This page covers a 92-residue, all-helical minibinder aimed at a VOC domain-containing protein from Pseudomonadota. VOC (vicinal oxygen chelate) proteins are a large superfamily that includes many metal-dependent enzymes.

Target sequence: MSATPPAAPQFLAADHVSWTVDDADAVAKFYCDVFGASEMFRMGPMDAAAMPVDEEGRDWMETHVNVPGACLSLIMLKLTDNLNLQLAQYDKPADRKTEFPRHCDAGGHHLGLRVDDVEKAASYLAAYGCTVMEIIEIPEGPLAGHKNLYVTDPFGLPIEIVD

Starting design: DDDEDIVEELEELFEEFAAMADDYDEDEFEEMQILFQIIQRLVLEMADNGDGEDDDEALEEAKEMLQRLMEMMFRFWRRMFEQEREEEEEER

The predicted pose of the binder on its target:
């Protein structure tokens, strides 16, 4: 390492979040139909086996995300005015895990979405196939009086709804 | 030689897209993706069937062409994001 640390970049904005899913088409349709997302574009499948390797024998998926031999498709959704949602579907390698981690498992995550009415969101999402948990009202702090709600979509993806 | 004919046809199609490089729209991007899928399938079939060393040069040329096409697709994608951001700023 140099004696002087590298200069920090300017981190400008959140650009997107990405979910790795088993069926990007089905997930995209659900979020467009139910959450009002719109598809911006899609690409793939792109199979690393059809691409050149570098001088060290690594394909582009290995050098890019450390998944040698991967076959990848991408769908980018505009989910809200300020958030893009990328869906990544891998068709290779064969040894992919297909179950999402629980909230208590390392690597677990959820997407938080602010809505106008948490009670209305609960009814709506239940009607469209989400598993809807109990609404909680926040008792203290900067969000006191606000409500939250956890849901799981039909694909197992966790979402937190807040107001 | 069938592989060489296919590669020449693909090079002609690729050059047509390269000539359009600065002004793709969404329809042209979709056509580029269709071409990508055709080339990718052919490369994978050539790799499966190509036991002879005589086909290695054609296979590597096709892989290089596919990589360049993928790079063009990613560059177009970034331009679509830049265009969307500019439109949102103008609406303010």

The site poses a mixed chemical problem. Much of it is greasy: the target's strands present Met40, Phe41, Met43, Leu74 and Met76, its loop adds Met46, Ala50, Met51 and Pro52, and Trp60 lies nearby. Around this are polar features: exposed backbone from Arg42 to Asp47, a positive charge at Lys78, and acids at Asp15, Asp47 and Asp81. A binder has to cover the grease without leaving the polar groups unsatisfied.

The starting design did this with two helices. Helix 2 (binder residues Phe29 to Leu44) faced the loop, and helix 3 (binder residues Lys63 to Glu88) ran from the loop across the strands to Lys78.

Nothing here was measured: the structures are models, and each verdict on binding comes from a computed score of the modelled interface. Each round made its changes together, starting from the best design so far.

## Round 1: positions 44, 63 and 84

The changes were Leu44→Phe/Lys63→Pro/Glu84→Asp. In the starting design, binder Leu44 packed on the target's Asp47, Ala49 and Ala50, and Lys63 lay against Ala50, Met51 and Pro52. Glu84 formed a salt bridge with the target's Lys78.

Predicted affinity fell sharply, and the starting design remained the best. The model gave no trustworthy placement of this variant on the target, so there were no new contacts to read. One likely contributor is Pro63, since proline tends to disrupt the middle of a helix.

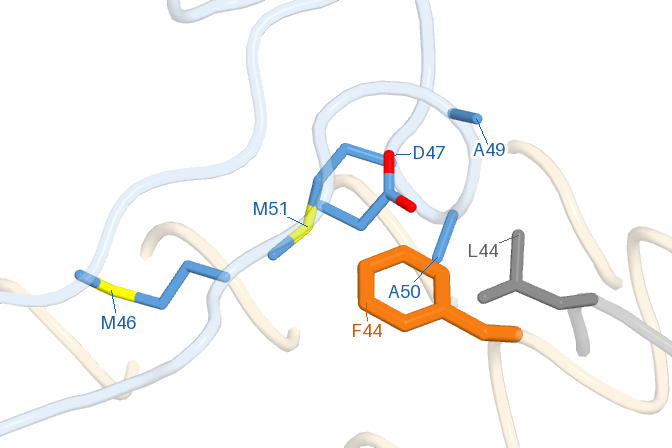
Leu44→Phe laid onto the earlier design's pose, with the old side chain gray, the new one orange and the target's Met46, Asp47, Ala49, Ala50 and Met51 blue. Throughout, dashed lines are the polar contacts of just the one model drawn; the text goes by what most predictions agree on, which may be fewer bonds.

## Round 2: positions 26, 36 and 40

This round tried Glu26→Phe/Phe36→Ile/Gln40→Met. Binder Glu26 had no steady contact with the target. Phe36 sat on the target's Met46 and Met51, while Gln40 hydrogen-bonded to the backbone of Pro45 and Asp47 and packed on Met46 and Asp47.

The trio was predicted to diminish binding by a wide margin, so it was not carried forward. Again the complex could not be modelled with confidence. Met40 cannot replace the hydrogen bonds of Gln40's amide, which may have contributed, but the three changes were not separated.

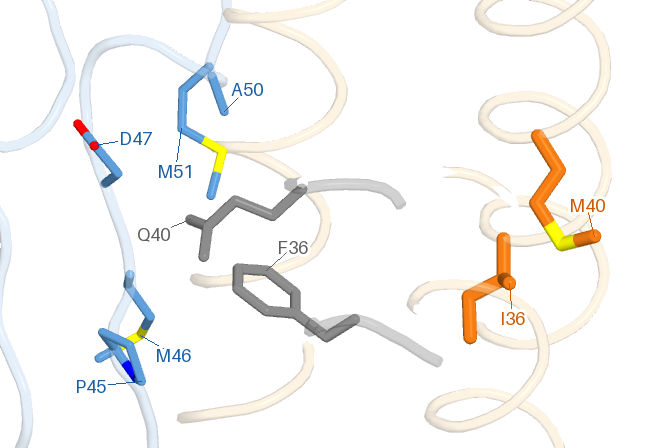
Gln40→Met and Phe36→Ile laid onto the earlier design's pose, near the target's Pro45, Met46, Asp47, Ala50 and Met51.

## Round 3: positions 26, 40 and 81

Here the changes were Glu26→Met/Gln40→Ile/Phe81→Tyr. Gln40 held the same loop backbone as before, Glu26 was still free of the target, and binder Phe81 packed on the target's Met40, Phe41 and Met76.

Predicted binding was far weaker, and the best design so far stayed in place. No reliable pose came out, so the fate of each contact is unknown. As with Met40 in the previous round, Ile40 has no polar group to offer the loop backbone, which is a plausible part of the loss.

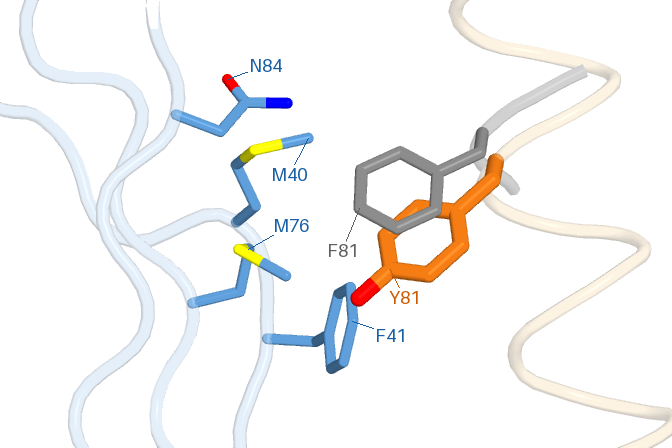
Phe81→Tyr laid onto the earlier design's pose, near the target's Met40, Phe41, Met76 and Asn84.

## Round 4: positions 37, 63 and 84

The changes were Gln37→Trp/Lys63→Tyr/Glu84→Phe. Binder Gln37 hydrogen-bonded to the backbone of the target's Pro45 and packed on that residue. Lys63 lay on Ala50, Met51 and Pro52, and Glu84 paired with Lys78.

The result was a large drop in predicted affinity, and the changes were dropped. This time the contacts could be read. Trp37 hydrogen-bonded to the backbone of Gly44 and packed on Gly44 and Pro45, and Tyr63 kept all of Lys63's contacts. Phe84 made only marginal contact with the target's Asp81, and binder Glu88 lost its own salt bridge with Lys78. Phe84 offers Lys78 neither a charge nor a hydrogen-bonding group, which probably hurt.

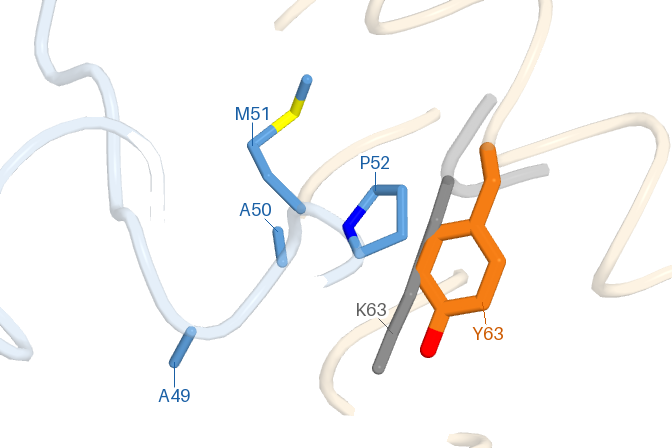
Lys63→Tyr, near the target's Ala49, Ala50, Met51 and Pro52.

## Round 5: positions 67, 81 and 88

This round combined Gln67→Phe/Phe81→Met/Glu88→Asn. Binder Gln67 packed on the target's Pro52, Phe81 on Met40, Phe41 and Met76, and Glu88 formed a salt bridge with Lys78.

The three together were predicted to boost binding, and this variant became the best design so far. Phe67 reached Met51 and Trp60 as well as Pro52. Met81 kept its predecessor's contacts and added Asn84. Asn88 hydrogen-bonded to Lys78 and to the backbone of Asp81. The broader hydrophobic cover from Phe67 is a likely help, though no single change can be credited.

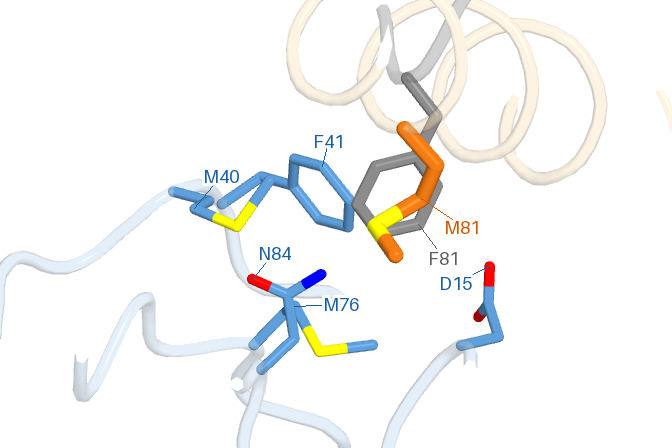
Phe81→Met, near the target's Asp15, Met40, Phe41, Met76 and Asn84.

## Round 6: positions 15, 77 and 80

The changes were Glu15→Ala/Trp77→Ala/Met80→Ile. Glu15, in helix 1, did not touch the target. Binder Trp77 spread over the target's Phe41, Arg42, Met43, Leu74 and Met76, and Met80 packed on Phe41.

Predicted binding was essentially unchanged, so the best design so far stayed as it was. Ala77 kept only Phe41, while Ile80 held Phe41 and added Met40. The contacts do not explain why giving up so much of the Trp surface cost so little.

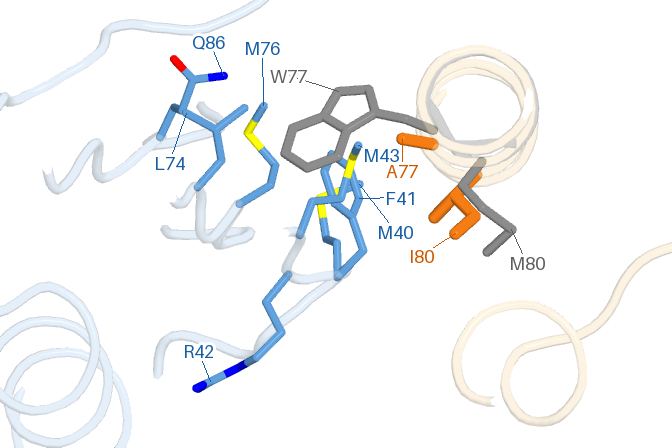
Trp77→Ala and Met80→Ile, near the target's Met40, Phe41, Arg42, Met43, Leu74, Met76 and Gln86.

## Round 7: positions 63, 67 and 81

Next came Lys63→Met/Phe67→Asn/Met81→Leu. Lys63 still lay on the target's Ala50, Met51 and Pro52, Phe67 covered Met51, Pro52 and Trp60, and Met81 touched Met40, Phe41, Met76 and Asn84.

The model saw no real difference in affinity, and the changes were not adopted. Met63 kept every contact of Lys63. Asn67 let go of Trp60, and Leu81 let go of Met40 and Asn84. Leu and Met are both hydrophobic and similar in size, which may be why position 81 took the swap quietly.

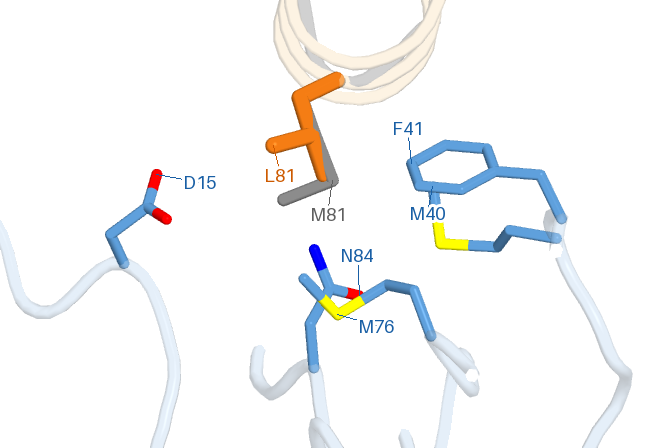
Met81→Leu, near the target's Asp15, Met40, Phe41, Met76 and Asn84.

## Round 8: positions 66, 77 and 80

The changes were Leu66→Asn/Trp77→Ala/Met80→Ile. Binder Leu66 packed on the target's Ala50 and Met51. Trp77 and Met80 made the contacts described in round 6.

Predicted affinity rose, and this variant became the best design so far. Asn66 made only slight contact with Ala50. Ala77 kept Phe41, Ile80 touched Met40 and Phe41, and binder Gln40 gained a contact with Ala50. Round 6 tried the same changes at 77 and 80 without benefit, which points to Asn66. It is not proof, because that round also altered Glu15, and the contacts themselves do not explain the gain.

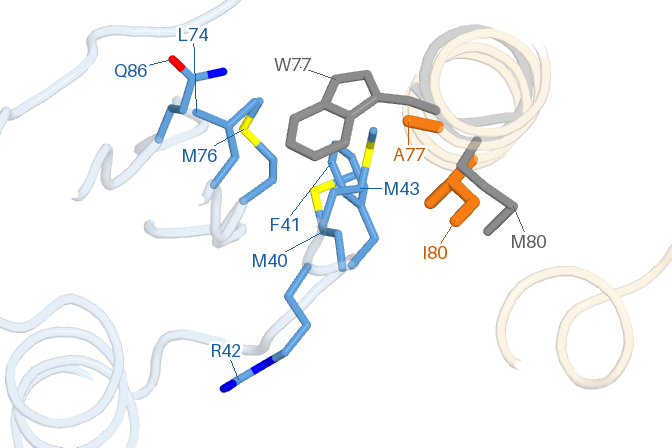
Trp77→Ala and Met80→Ile, near the target's Met40, Phe41, Arg42, Met43, Leu74, Met76 and Gln86.

## Round 9: positions 13, 29 and 43

This round tried Leu13→Lys/Phe29→Tyr/Val43→Thr. Leu13, in helix 1, had no steady contact with the target. Binder Phe29 packed on the target's Met43, and Val43 on Ala50.

Predicted binding was much weaker, and the previous best was kept. Tyr29 left Met43 to pack on Phe41 and hydrogen-bond to the target's Glu39. Thr43 lost its contact, and Phe36 came away from both Met46 and Met51. A new salt bridge between binder Arg85 and the target's Asp15 did not make up for this. Tyr29's polar hydroxyl may have favored Glu39 over the greasy Met43.

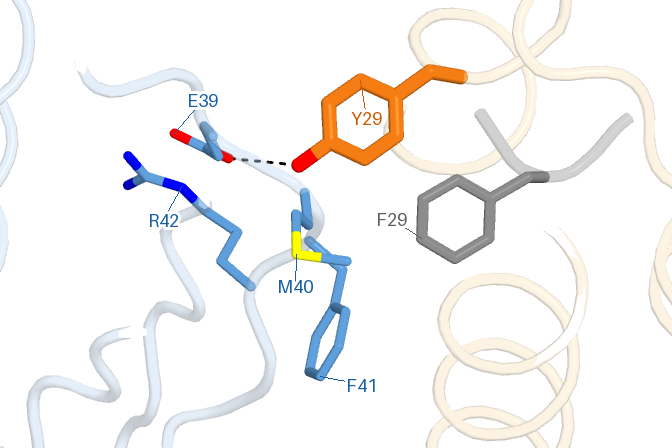
Phe29→Tyr, with the old binder laid onto the new pose, near the target's Glu39, Met40, Phe41 and Arg42.

## Round 10: positions 36, 44 and 63

The changes were Phe36→Met/Leu44→Ser/Lys63→Glu. Phe36 packed on the target's Met46 and Met51, Leu44 on Asp47, Ala49 and Ala50, and Lys63 on Ala50, Met51 and Pro52.

The set was predicted to diminish binding severely, and it went no further. Met36 and Ser44 had no steady contact left, whereas Glu63 kept all of Lys63's. Binder Gln33 also lost its hydrogen bonds to the backbone of Arg42 and Gly44. Ser44 is small and polar, a poor substitute for Leu's hydrophobic bulk.

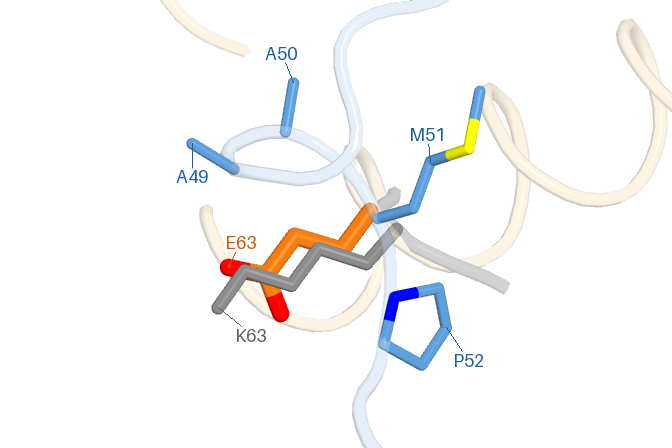
Lys63→Glu, near the target's Ala49, Ala50, Met51 and Pro52.

## Round 11: positions 36, 64 and 73

Here the changes were Phe36→Leu/Glu64→Thr/Met73→Phe. Phe36 again covered Met46 and Met51, Glu64 was only marginally in contact with the target's Pro52, and binder Met73 packed on Met43.

A steep fall in predicted affinity followed, leaving the best design so far untouched. Phe73 actually gained contacts, reaching Phe41 and Arg42 as well as Met43. Leu36 lost both methionines, however, and Phe29 and Gln33 lost their holds too. Leu is hydrophobic but lacks Phe's flat aromatic ring, which may matter at position 36.

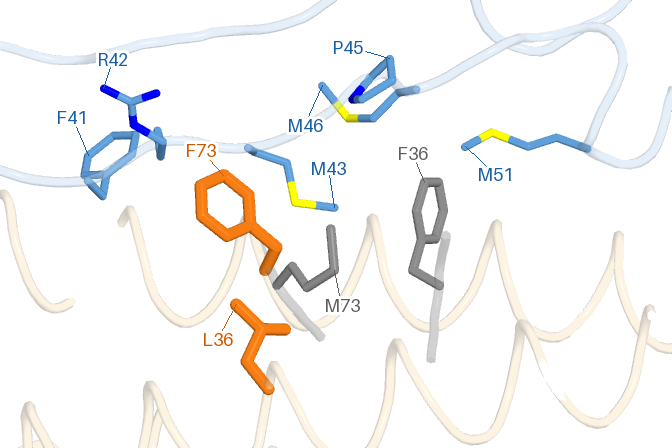
Met73→Phe and Phe36→Leu, near the target's Phe41, Arg42, Met43, Pro45, Met46 and Met51.

## Round 12: positions 36, 66 and 88

The changes were Phe36→Val/Asn66→Glu/Asn88→Tyr. Phe36 had its usual methionine contacts, Asn66 brushed Ala50, and Asn88 hydrogen-bonded to Lys78 and to the backbone of Asp81.

Binding was predicted to be far weaker, and none of the three was kept. Val36 made no steady contact. Glu66 packed on Met51, and Tyr88 packed on the target's Asp81 and Asn82 without either of Asn88's hydrogen bonds. Val is much smaller than Phe, so it was probably unable to fill the same space.

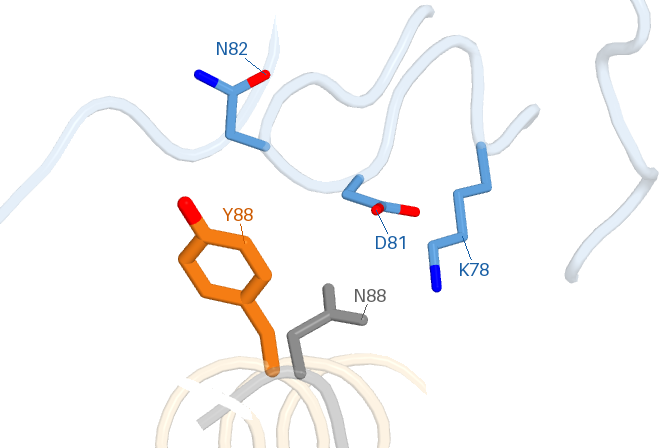
Asn88→Tyr, near the target's Lys78, Asp81 and Asn82.

## Round 13: positions 36, 67 and 70

This round made Phe36→Arg/Phe67→Ile/Met70→Leu. Phe36 sat on Met46 and Met51, Phe67 on Pro52 and Trp60, and binder Met70 on Met46, Met51 and Trp60.

Predicted affinity fell, though less drastically than in the previous round, and the best design so far stood. Ile67 and Leu70 kept the contacts of the residues they replaced. Arg36 hydrogen-bonded to the backbone of Pro45 and still touched Met46, but lost Met51. A charged side chain is a poor match for a methionine surface, which may explain part of the loss.

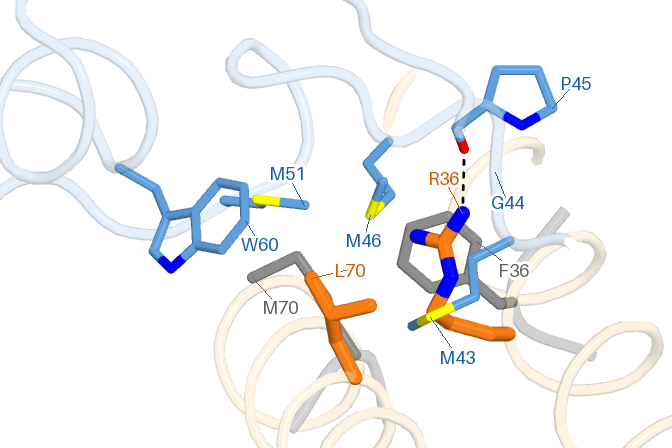
Met70→Leu and Phe36→Arg, near the target's Met43, Gly44, Pro45, Met46, Met51 and Trp60.

## Round 14: positions 29, 67 and 84

The changes were Phe29→Ala/Phe67→Trp/Glu84→Arg. Phe29 packed on Met43 and Phe67 on Pro52 and Trp60. Glu84 packed on Met40 and Lys78 and formed a salt bridge with that lysine.

The variant was predicted to bind less well, and it was set aside. Ala29 touched nothing, while Trp67 added Met51. Arg84 found new hydrogen bonds, to Asn84 and to the backbone of Thr80 and Asp81 on the target, but it also put a positive charge close to Lys78. That repulsion is a reasonable suspect, alongside the loss of Phe29.

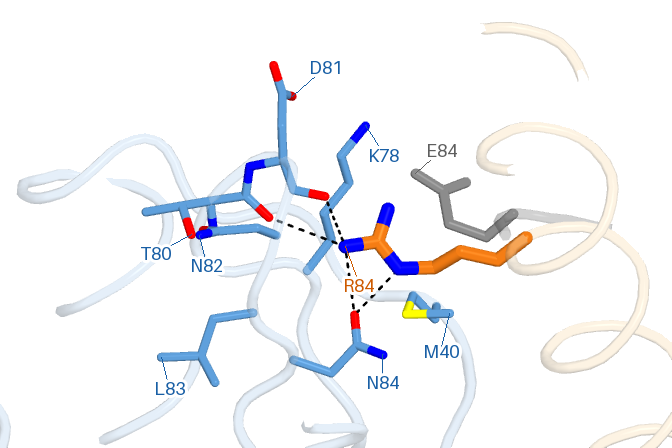
Glu84→Arg, near the target's Met40, Lys78, Thr80, Asp81, Asn82, Leu83 and Asn84.

## Round 15: positions 36, 84 and 88

Next were Phe36→Tyr/Glu84→Gln/Asn88→Ser. Phe36 packed on Met46 and Met51, Glu84 paired with Lys78, and Asn88 hydrogen-bonded to Lys78 and the backbone of Asp81.

Predicted binding held level, so the best design so far was retained. Tyr36 kept both methionines. Gln84 still packed on Met40 and Lys78 without the salt bridge, and Ser88 kept only the hydrogen bond to Lys78. Tyr preserves the aromatic ring of Phe, which likely helped position 36 tolerate the change.

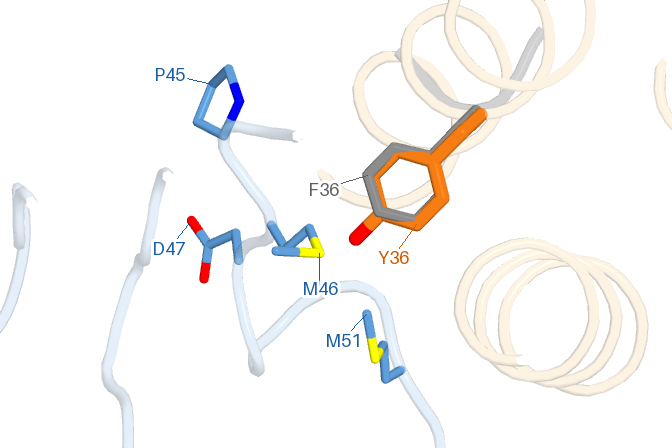
Phe36→Tyr, near the target's Pro45, Met46, Asp47 and Met51.

## Round 16: positions 29, 36 and 63

The changes were Phe29→Tyr/Phe36→Gly/Lys63→Tyr. Phe29 packed on Met43, Phe36 on Met46 and Met51, and Lys63 on Ala50, Met51 and Pro52.

Predicted affinity dropped heavily, and the design was not updated. Tyr29 again moved to Glu39 and Phe41, this time also hydrogen-bonding to the backbone of Arg42. Tyr63 matched Lys63's contacts. Gly36 touched nothing, and binder Gln37 lost its hold on Pro45. With no side chain, Gly36 could not cover the methionines, which probably contributed.

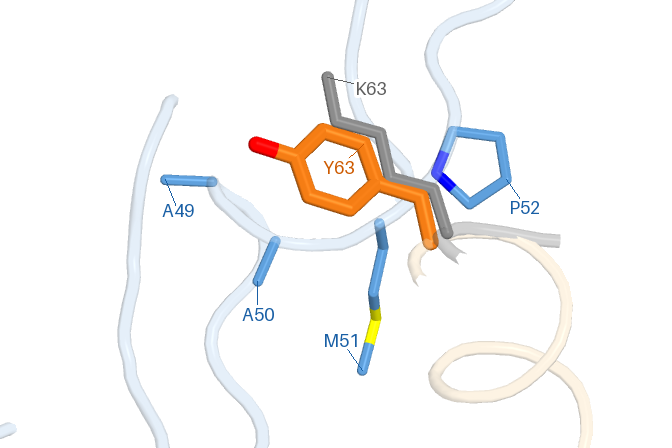
Lys63→Tyr, near the target's Ala49, Ala50, Met51 and Pro52.

## Round 17: positions 36, 63 and 77

This round tried Phe36→Tyr/Lys63→Arg/Ala77→Val. Phe36 and Lys63 had the same contacts as in round 16, and Ala77 packed on the target's Phe41.

The combination was predicted to weaken binding greatly, and the round 8 design remained the best. Arg63 and Val77 kept their predecessors' contacts. Tyr36, unlike in round 15, left Met46 and Met51 and hydrogen-bonded to the backbone of Gly44 instead. Phe29 also shifted from Met43 to Phe41. The contacts do not show which change caused this rearrangement.

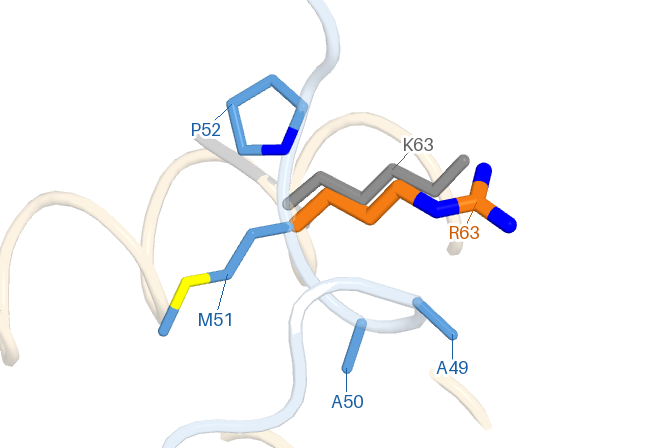
Lys63→Arg, near the target's Ala49, Ala50, Met51 and Pro52.

## Final design

The best design overall was the one from round 8. It combined Gln67→Phe/Phe81→Met/Glu88→Asn with Leu66→Asn/Trp77→Ala/Met80→Ile, and its predicted binding was stronger than the starting design's.

Final design: DDDEDIVEELEELFEEFAAMADDYDEDEFEEMQILFQIIQRLVLEMADNGDGEDDDEALEEAKEMNFRLMEMMFRFARRIMEQEREENEEER

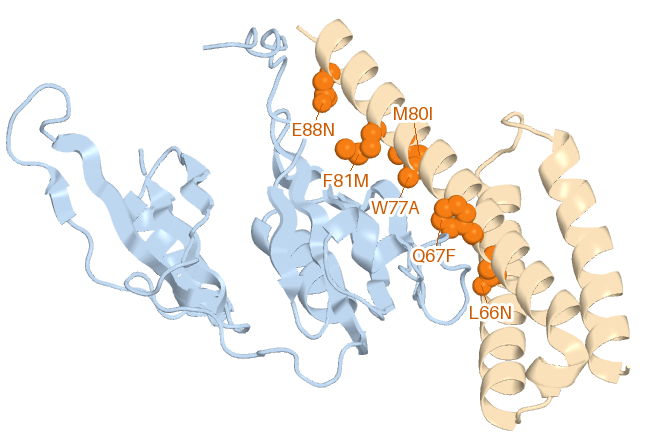
The whole final complex, with the target pale blue, the binder pale orange and the side chains that differ from the start shown as orange spheres.

## What this target wants from a binder

The predictions favor an aromatic side chain at binder position 36, over the target's Met46 and Met51. Ile, Met, Leu, Val, Gly and Arg all appeared in weaker variants, and Tyr held level once but not twice. Phe is also the safer choice at position 29, against Met43: Tyr moved away from it and Ala lost it. Every one of these changes had companions, so the pattern is stronger than any single case.

Nearby, the predictions favor keeping Gln40, whose side chain serves the loop backbone, and hydrophobic Val43 and Leu44 beside Ala50. Position 67 did best with Phe, while Asn was neutral in an earlier background. At position 81, Met or Leu suited the greasy strands.

Opposite Lys78, a polar side chain that is not positively charged looks best. At position 84, Glu and Gln both served, while Phe and Arg came with losses. At position 88, Asn and Ser were acceptable and Tyr was not.

Some positions teach caution. Lys63 is best kept, although Met was neutral and the contacts hardly changed with any readable substitute. Ala77 shows that a smaller contact surface need not cost predicted affinity, and Asn66 probably helped for reasons the contacts do not reveal. The things to avoid are proline within helix 3, hydrophobic replacements for Gln40, and trading the cover over Met43, Met46 and Met51 for new polar contacts elsewhere.